Recognition of a Por secretion sorting domain by an antibody Fv

A binder for this site must cover exposed hydrophobic side chains without stranding the charges among them. The target, a Por secretion system C-terminal sorting domain-containing protein from Wenyingzhuangia (possibly just one domain of it), presents strands and loops where aromatic and aliphatic groups mingle with lysines and glutamates. Any polar group stripped of water there needs a new partner. Nothing here is measured experimentally: structures and binding effects alike are computational predictions.

Target sequence: MPISPNPVENNLFVELNDSKEATIEVFNENGQLLIQKTITNSQNTINTNNLSTGIYWLKLTSNKGIITKKFIKN

Starting Fv: VH: QVQLVESGPALVKPTQTLTLTCSFSGFSLSTSGVEISWIRQPPGKALEWLALIDYDDDKYYSSSLKTRLTISKDTSKSQVVLTMTNMDPVDTATYYCARGGGGGYYDVGKLELWGRGTLVTVSS VL: QPVLTQPPSASGTPGQRVTISCSGSSSNIGYQDVSWYQQVPGTAPKLLIYGDKFRPSGVPDRFSGSKSATSASLAISGLQSEDEADYYCAAVRLGRNLGLVFGGGTKLTVL

Computed backbone of the complex, before any changes:
Amino acid sequence: MPISPNPVENNLFVELNDSKEATIEVFNENGQLLIQKTITNSQNTINTNNLSTGIYWLKLTSNKGIITKKFIKN
Amino acid sequence: QVQLVESGPALVKPTQTLTLTCSFSGFSLSTSGVEISWIRQPPGKALEWLALIDYDDDKYYSSSLKTRLTISKDTSKSQVVLTMTNMDPVDTATYYCARGGGGGYYDVGKLELWGRGTLVTVSS
Amino acid sequence: QPVLTQPPSASGTPGQRVTISCSGSSSNIGYQDVSWYQQVPGTAPKLLIYGDKFRPSGVPDRFSGSKSATSASLAISGLQSEDEADYYCAAVRLGRNLGLVFGGGTKLTVL
């Protein structure tokens, strides 16, 4: 599982394996893009404090492909 | 060996309810990120996505057909069931089940494994 | 209602490069992942491209995908006779209306 914790309270941790770079995008239930960030570290933190309580989708895009994960913000 | 097989073929009268079963082997729907979709294709026409159910028992439906569709799973039997109410001749199509995801991914657009399809004919 | 528009047909000769377009009804197709499926008549669809540009294992690199804010394209280089098939784009929606929307399909003829 490349993201944790789920549910998230404040910070979502994202692990980047076998890639030098990736783009993270977070979408709300309406499919609206709320967060977009380029990451280059093997371990990364995404601040979710500005997200309302609810269900979200994280999309991670790298040269290896796409990972999409549903997560819950408390 | 990984495969999916749709039940049928079926002949259904207008207004009846269609029930289709996708039986699969070589993987478990309990595996994180795995999902099963149903797609149909009327003869000579385009593909139309209908519904999916995932490993967490989350369910999603085509907005235009949502009131007619119910999807469920039986993980112990390695089966997913689609029910479609109030069938009409325009619903005549080949119906496919397909697996997406796997390996911790939840990507509905990555349907790598498809059943052979089953013909459903709706006529009086 | 999202609509994906594809040309109903395309053609080329062996060795040529052919592109098939997929246009969305909204300016935001750029945020939706696009996948492409090949369907030989009488068979189930086969995934060619997912996430706009990624090829699953076993798909030759002569198949490539790209996307702009308003459209996506499938390119087939080094066209071969076995490439004669129907091609479908599909867009992924996320959120509570999560699902897949297919285009109308393009029949590719290899001359």
């Amino acid at each position: 599982m490349p993201i944790s914790p789920n549910p998230v309270e404040n910070n979502l941790f994202v692990e980047l394996n076998d890639s030098k770079e990736a783009t993270i995008e977070v979408f709300n239930e309406n499919g609206q893009l709320l967060i977009q960030k380029t990451i280059t570290n093997s371990q990364n933190t995404i601040n979710t404090n500005n997200l309302s309580t609810g269900i979200y989708w994280l999309k991670l895009t790298s040269n290896k492909g796409i990972i999409t994960k549903k997560f819950i913000k408390n | 060996q990984v495969q999916l097989v749709e039940s049928g073929p079926a002949l259904v009268k207008p207004t009846q309810t269609l029930t289709l079963t996708c039986s699969f082997s070589g993987f478990s729907l309990s595996t994180s990120g795995v999902e099963i979709s149903w797609i149909r294709q009327p003869p000579g026409k385009a593909l139309e996505w209908l519904a999916l159910i995932d490993y967490d028992d989350d369910k999603y439906y085509s907005s235009s057909l949502k009131t007619r569709l119910t999807i469920s799973k039986d993980t112990s039997k390695s089966q997913v069931v689609l029910t479609m109410t109030n069938m009409d001749p325009v619903d005549t199509a080949t119906y496919y089940c397909a697996r997406g995801g796997g390996g911790g991914y939840y990507d509905v657009g990555k349907l790598e494994l498809w059943g052979r399809g089953t013909l459903v004919t709706v006529s009086s | 209602q999202p609509v994906l528009t594809q040309p109903p047909s395309a053609s080329g000769t062996p060795g040529q490069r052919v592109t098939i377009s997929c246009s969305g009804s909204s300016s935001n197709i750029g945020y939706q992942d696009v996948s492409w499926y090949q369907q030989v008549p009488g068979t189930a669809p086969k995934l060619l491209i997912y996430g706009d540009k990624f090829r699953p294992s076993g798909v030759p690199d002569r198949f490539s995908g790209s996307k702009s804010a308003t459209s996506a394209s499938l390119a087939i280089s080094g066209l071969q006779s076995e490439d004669e098939a129907d091609y479908y784009c599909a867009a992924v929606r996320l959120g509570r209306n999560l699902g897949l929307v297919f285009g109308g399909g393009t029949k590719l003829t290899v001359l």

The prefixes H: and L: mark the binder's heavy and light chains, each numbered sequentially, and unprefixed residues belong to the target. Each round is compared with the parent sequence, the best design so far.

In the starting model, H:Tyr105 lies against Ile67 and H:Tyr106 pairs its backbone with that of Thr68. Salt bridges join H:Asp58 to Lys70 and L:Asp33 to Lys59. L:Tyr31, L:Leu94 and L:Leu98 cover the patch formed by Phe27, Leu33 and Trp57, while L:Phe54 rests around Gly65 and L:Arg96 holds the loop at Glu29 and Asn30.

Round 1. With H:Y105M, L:G30R and L:D52N, computed binding goes up. In CDR-H3, H:Tyr105 meets only Ile67, whereas methionine extends along Gly65, Ile66 and Ile67, perhaps because a flexible nonpolar chain follows the strand better than a rigid ring. L:Tyr31 also gains Phe27. Neither light-chain position steadily contacts the target before or after, though their changes in charge could matter. All three edits enter the parent sequence.

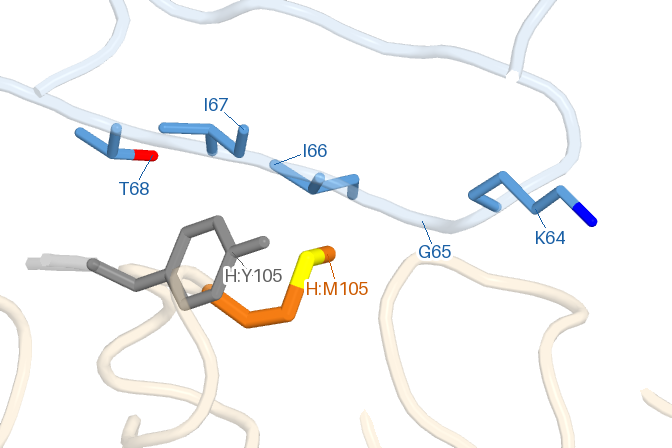
H:Y105M beside target Gly65, Ile66 and Ile67, with the old side chain gray, the new one orange and target residues blue. Here and below, any dashes link polar atoms that lie close in one sampled model; the text counts only contacts that most of the models share.

Round 2. The combination H:Y106H, L:F54H and L:R96Q is predicted to be strongly deleterious, and the variant cannot be placed reliably. In the parent sequence, H:Tyr106 covers Ile67 and Thr68, L:Phe54 covers Asn63 and Gly65, and L:Arg96 forms a salt bridge with Glu29. Histidines offer smaller, more polar rings and glutamine has no charge, so any of these contacts may suffer. The edits are dropped.

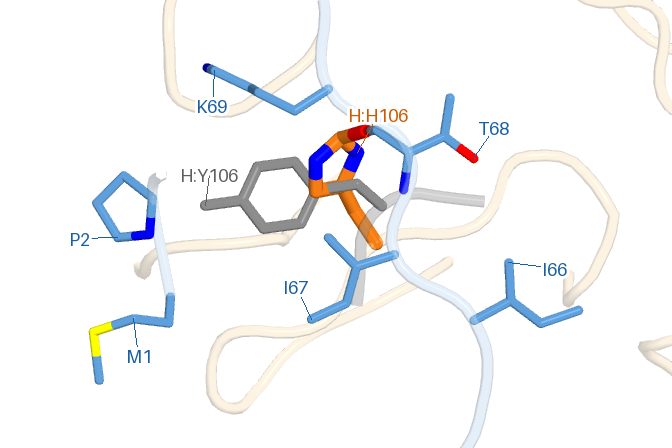
H:Y106H near target Ile67, Thr68 and Lys69.

Round 3. Together, L:D33S and L:L94T are expected to hurt badly, and no dependable binding mode emerges. L:Asp33 in CDR-L1 pairs with Lys59 and touches Ile66, while L:Leu94 in CDR-L3 lies against Phe27. Serine cannot balance the lysine's charge, and threonine offers the ring less hydrocarbon. Either could explain the loss, and neither is kept.

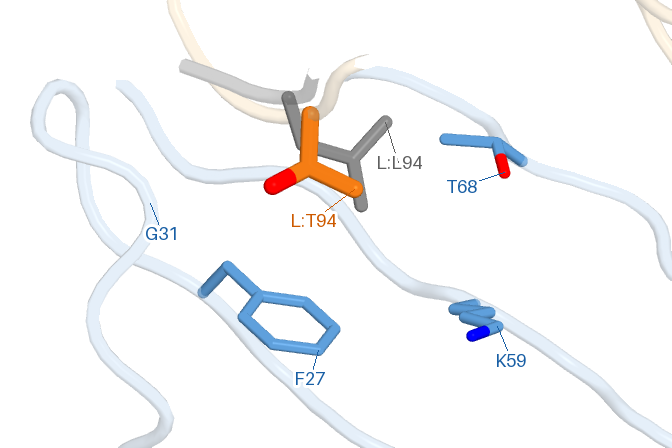
L:L94T near target Phe27, Lys59 and Thr68.

Round 4. The edits H:I36V, H:Y55D and H:D107T come out ahead in the prediction. H:Asp107 only grazes Ile66, but threonine nestles against it and hydrogen-bonds to its backbone, plausibly a better match than a carboxylate for a nonpolar neighbor. L:Leu94 gains Thr68. H:Y55D gives up a hydrogen bond to Lys69, and position H:36 has no lasting target contact in either form. The three are carried forward and share the credit.

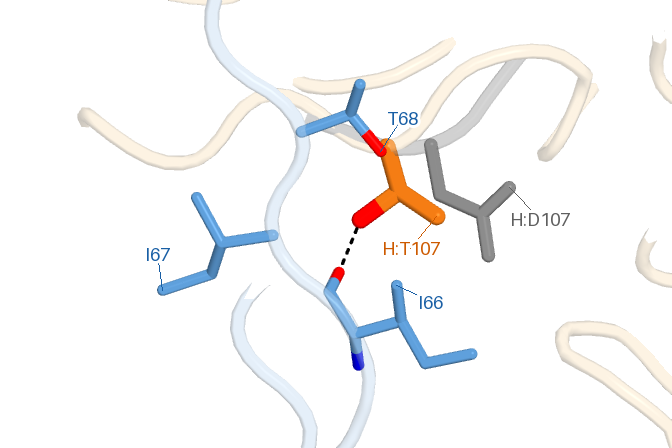
H:D107T alongside target Ile66, Ile67 and Thr68.

Round 5. Computed binding goes down with H:S32G, H:Y106I and L:Y31Q. Isoleucine at H:106 preserves the backbone hydrogen bond to Thr68 but not the tyrosine's packing there. Glutamine at L:31 keeps Leu33 and loses Phe27, L:Leu94 leaves Thr68, and glycine at H:32 gives up a faint touch on Met1. Losing the broad aromatic faces is a likely cost, and the parent sequence stands.

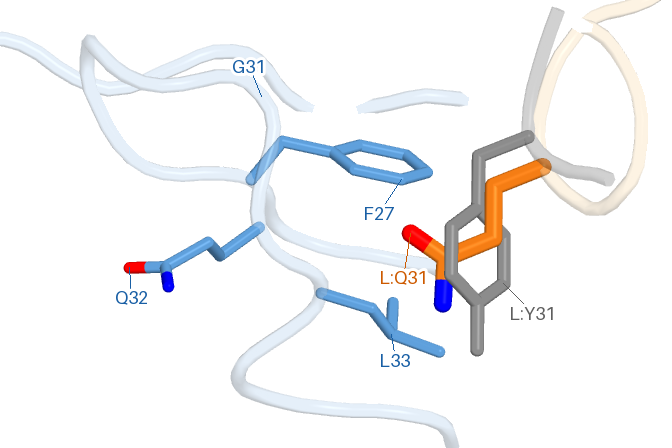
L:Y31Q near target Phe27 and Leu33.

Round 6. H:D56Y, H:M105Q and L:G95R are predicted to destabilize the complex. H:Tyr56 hydrogen-bonds to Lys69, where the aspartate has no steady partner, and H:Tyr60 bonds to Lys70. Replacing a glycine that only skims the target, L:Arg95 bonds to the Asn30 backbone and, through its own backbone, to Trp57. Polar H:Gln105, however, loses methionine's contact with Ile67. The new hydrogen bonds may not repay that lost packing, and the set is discarded.

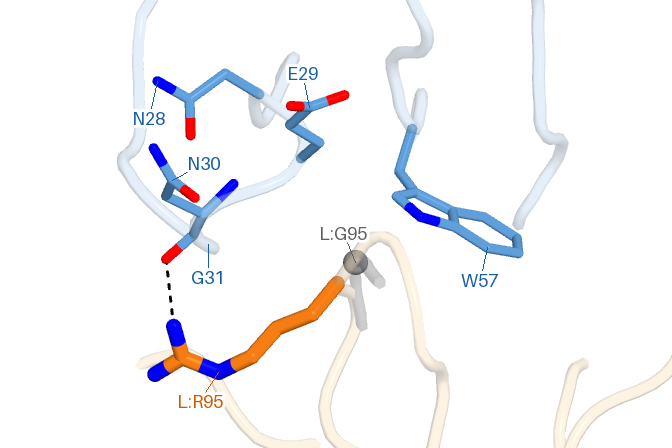
L:G95R near target Glu29, Asn30 and Trp57.

Round 7. The pair H:E35S and H:K110R comes out behind in the prediction. One removes a negative charge from CDR-H1 and the other exchanges cations in CDR-H3. Neither position has a persistent target contact before or after, so the contacts do not explain the result. The parent sequence is unchanged.

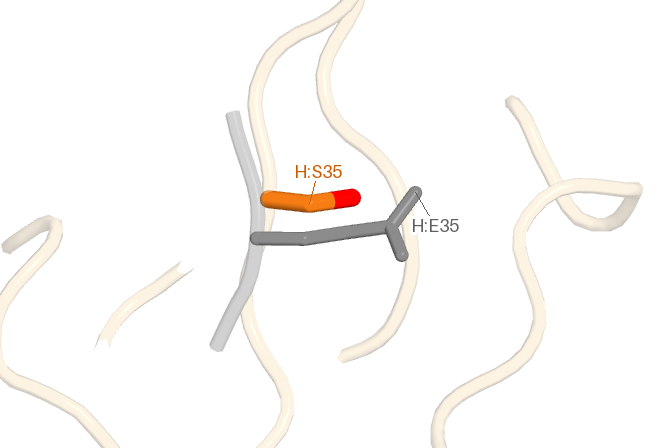
H:E35S, with no target residue close enough to be drawn.

Round 8. On introducing L:L94M and L:R96G, computed binding goes down sharply. Glycine retains the backbone hydrogen bond to Glu29 but forfeits arginine's salt bridge and packing there, along with its hydrogen bond to Asn30. Methionine keeps Phe27 and Thr68 while trading Trp57 for Lys59. L:Leu98 also loses Trp57, although H:Tyr60 engages it and the L:Tyr31 backbone bonds to Lys59. Backbone pairing alone seems a poor substitute for the arginine, though methionine may share the blame. Both are set aside.

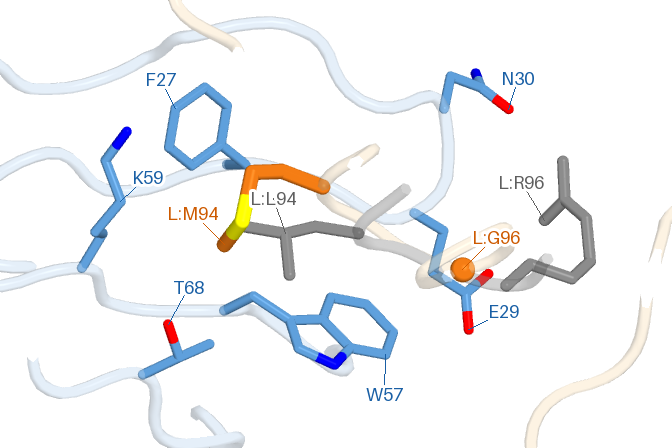
L:L94M and L:R96G with target Phe27, Glu29, Asn30 and Trp57.

Round 9. H:M105Y, L:D33P and L:L98I are predicted to destabilize the complex severely, leaving its geometry uncertain. Tyrosine returns where methionine meets Ile67, and isoleucine alters the branching of the leucine against Trp57. Proline removes the charge paired with Lys59 and constrains CDR-L1. Since the starting design accommodates H:Tyr105, the light-chain edits are the likelier cause. None is retained.

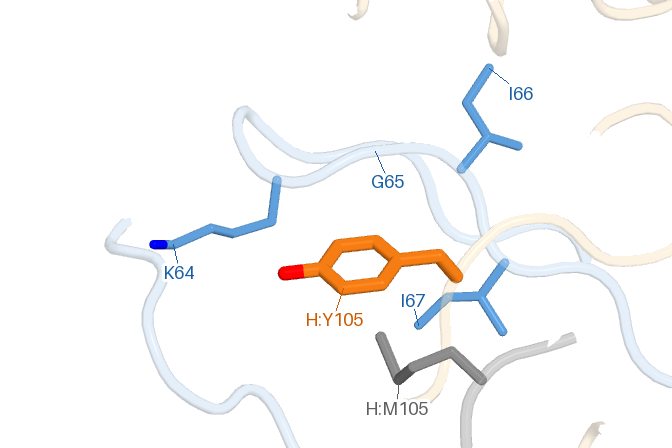
H:M105Y near target Gly65, Ile66 and Ile67.

Round 10. The prediction puts H:Y60W, L:G51W and L:F54S far behind, with no trustworthy placement. In CDR-L2, L:Phe54 spans Asn63 through Ile66, a surface that serine is too small to cover. The tryptophans add bulk where L:Gly51 brushes Ile66 and H:Tyr60 brushes Trp57 and Lys70. Crowding and lost packing are both plausible, and the edits are rejected.

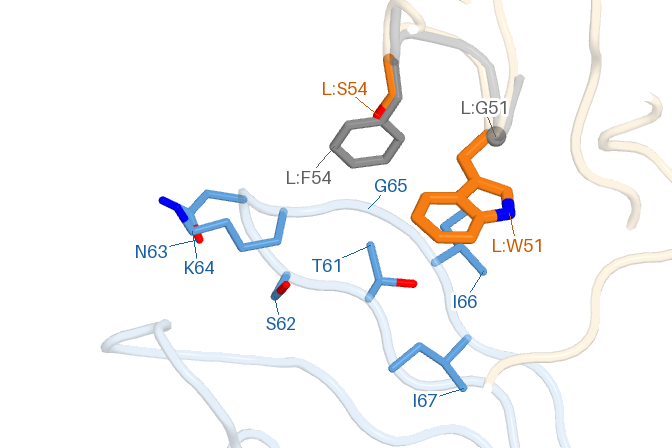
L:F54S and L:G51W, laid onto the parent sequence's pose, near target Asn63 through Ile66.

Round 11. L:G51V with L:G95L is expected to hurt greatly, and the model finds no convincing arrangement. Both glycines make only glancing contact, L:Gly51 with Ile66 and L:Gly95 with Asn28, Glu29 and Trp57. Such positions may lack room for a branched side chain or need glycine's backbone freedom. Both glycines stay.

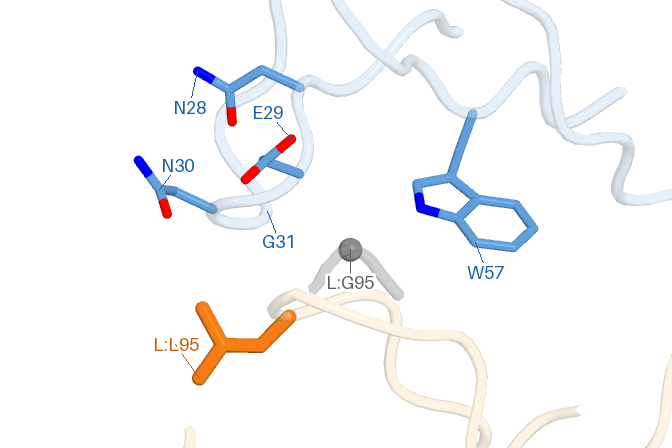
L:G95L near target Asn28, Glu29 and Trp57.

Round 12. Computed binding goes down steeply with H:Y60K, L:G51D and L:F54W, and the docking is unresolved. Lysine at H:60 could repel Lys70, and aspartate at L:51 would put a charge beside Ile66. Tryptophan keeps L:54 aromatic but may be too large for phenylalanine's seat over Gly65. These causes cannot be separated, and the parent sequence holds.

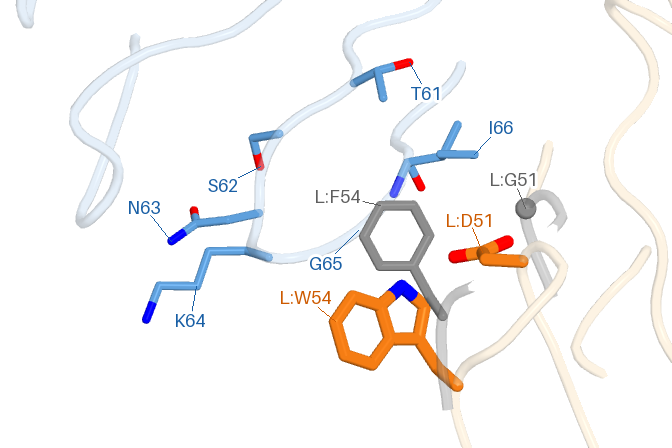
L:F54W and L:G51D near target Asn63, Gly65 and Ile66.

Round 13. H:G104E, L:G51N and L:F54P are predicted to be highly deleterious, again without a well-defined complex. Proline removes the flat ring lying over Asn63 through Ile66, asparagine adds polar bulk near Ile66, and glutamate charges a CDR-H3 position with no regular target contact. Disruption of CDR-L2 is a reasonable but unproven explanation. Nothing is carried forward.

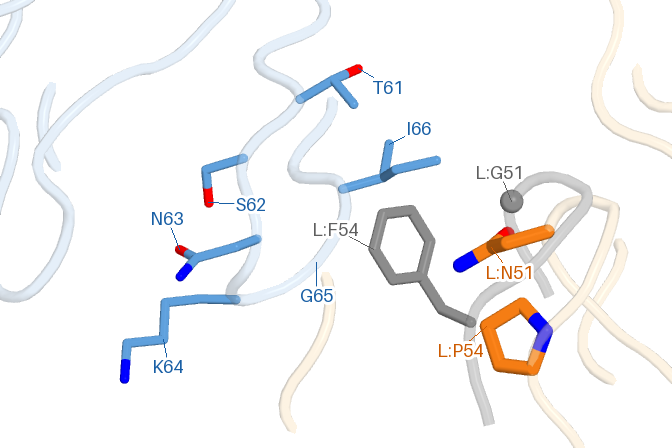
L:F54P and L:G51N near target Asn63 through Ile66.

Round 14. The set H:Y106P, L:Y50W and L:F54E falls far behind in the prediction, with no credible orientation. Proline has no amide hydrogen and may disturb the backbone pairing of H:106 with Thr68. Glutamate replaces the nonpolar face of L:Phe54 with a charge, while tryptophan enlarges a framework residue at the fringe of Lys64, Gly65 and Ile66. All three are abandoned.

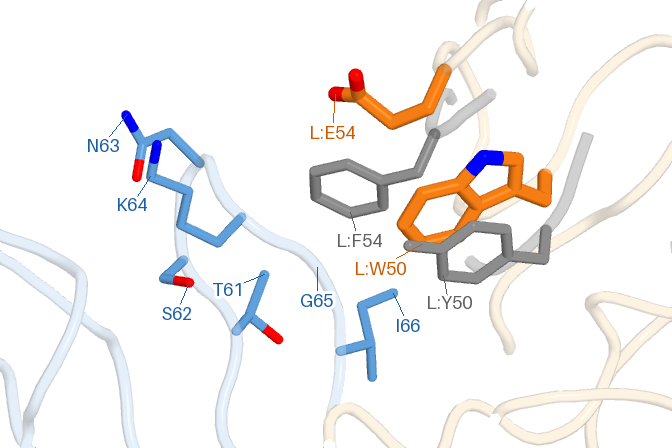
L:F54E and L:Y50W near target Lys64, Gly65 and Ile66.

Round 15. H:G104W, L:G95V and L:R96V are expected to hurt considerably. L:Val96 keeps the backbone bond and packing with Glu29, but not the salt bridge or the bond to Asn30. H:Trp104 reaches Ile67, the L:Val95 backbone bonds to Trp57 and H:Tyr60 bonds to Lys70, while H:Tyr106 loses packing with Thr68 and L:Asp33 with Lys59. As in round 8, the missing guanidinium group is a suspect. The parent sequence remains.

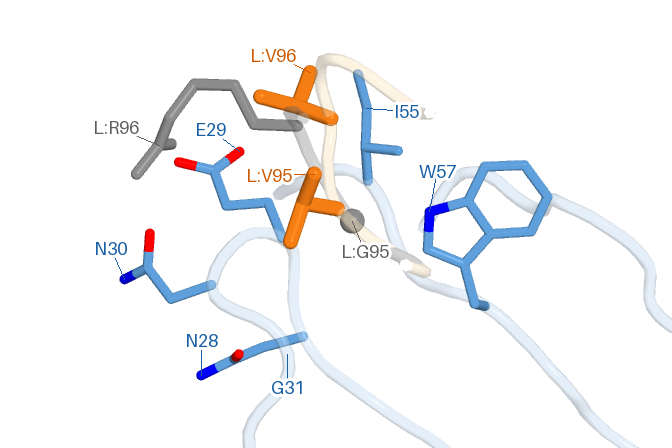
L:R96V and L:G95V near target Glu29, Asn30 and Trp57.

Round 16. H:E35S and H:V108I are predicted to be beneficial. Position H:35 still has no steady partner, isoleucine loses valine's contact with Thr68, and H:Thr107 loses its hydrogen bond to Ile66. Meanwhile H:Met105 gains Gly65, H:Tyr106 gains Ile67 and L:Asp33 gains Ile66, suggesting an indirect resettling of the loops. H:E35S also appears in round 7, so its effect may depend on its companion. Both edits join the parent sequence.

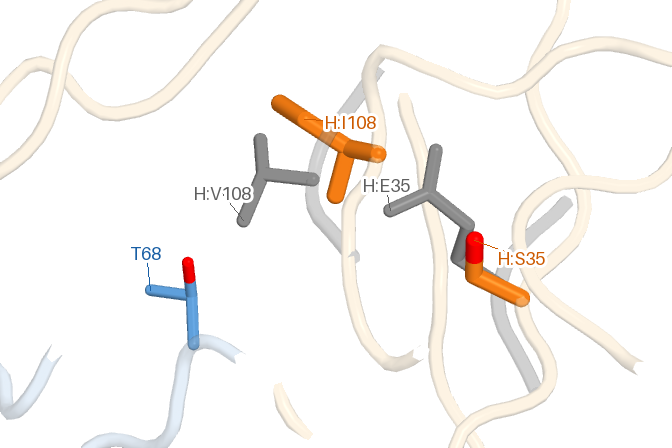
H:V108I and H:E35S, with target Thr68.

Round 17. With L:D33I and L:F54Y, computed binding goes down markedly. Isoleucine still touches Lys59 and Ile66 but cannot form the salt bridge. Tyrosine hydrogen-bonds to the Ser62 backbone and keeps Gly65, yet loses Asn63 and Ile66. An uncompensated lysine, a displaced ring or both could be responsible, and neither edit is adopted.

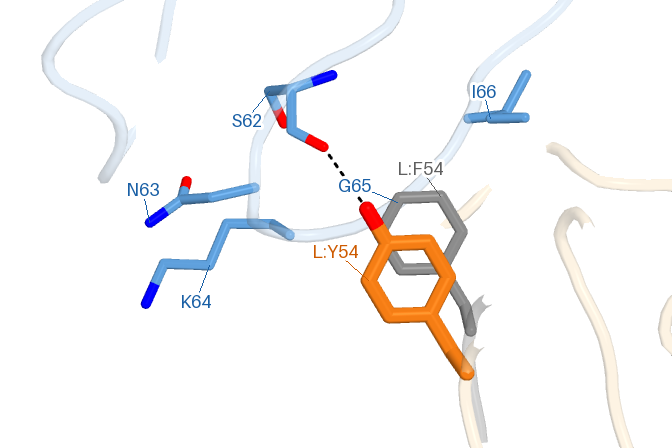
L:F54Y near target Ser62, Asn63, Gly65 and Ile66.

The best design is that of round 16, carrying H:E35S, H:I36V, H:Y55D, H:Y105M, H:D107T, H:V108I, L:G30R and L:D52N. It comes out far ahead of the start in the prediction, although its modelled interface is only moderately certain.

Final Fv: VH: QVQLVESGPALVKPTQTLTLTCSFSGFSLSTSGVSVSWIRQPPGKALEWLALIDDDDDKYYSSSLKTRLTISKDTSKSQVVLTMTNMDPVDTATYYCARGGGGGMYTIGKLELWGRGTLVTVSS VL: QPVLTQPPSASGTPGQRVTISCSGSSSNIRYQDVSWYQQVPGTAPKLLIYGNKFRPSGVPDRFSGSKSATSASLAISGLQSEDEADYYCAAVRLGRNLGLVFGGGTKLTVL

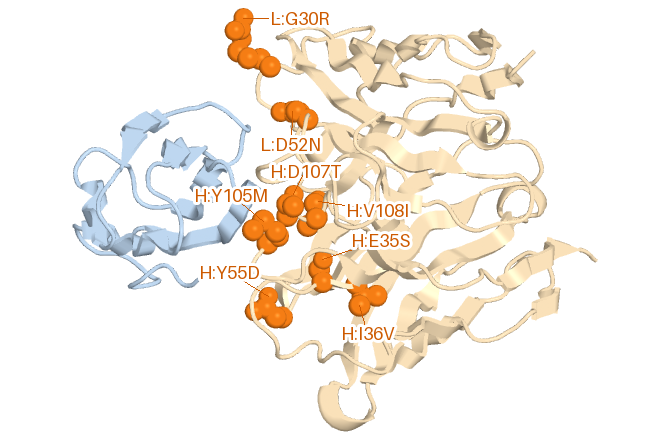
The whole final complex, with the target pale blue, the binder pale orange and side chains that differ from the start as orange spheres.

The predictions favor a binder that pairs the target's charges and closely covers the nonpolar surface between them. That means aspartate at L:33 for Lys59 and arginine at L:96 for Glu29 and Asn30, with H:Asp56 and H:Asp58 meeting Lys69 and Lys70 in the final model. Along Asn63 to Thr68, they favor phenylalanine at L:54, flexible nonpolar methionine at H:105, and tyrosine at H:106 with its backbone bonded to Thr68. Threonine at H:107 and isoleucine at H:108 accompany predicted gains without steady contacts in the final model. The Phe27, Leu33 and Trp57 patch takes aromatic and aliphatic partners: L:Tyr31, L:Leu94, L:Leu98 and H:Tyr60.

The predictions disfavor removing the charge at L:33 or L:96, replacing L:Phe54 even with another aromatic, adding side chains at L:Gly51, L:Gly95 or H:Gly104, and trading nonpolar packing for extra hydrogen bonds. Because every round combines edits, these preferences are inferences from recurring patterns.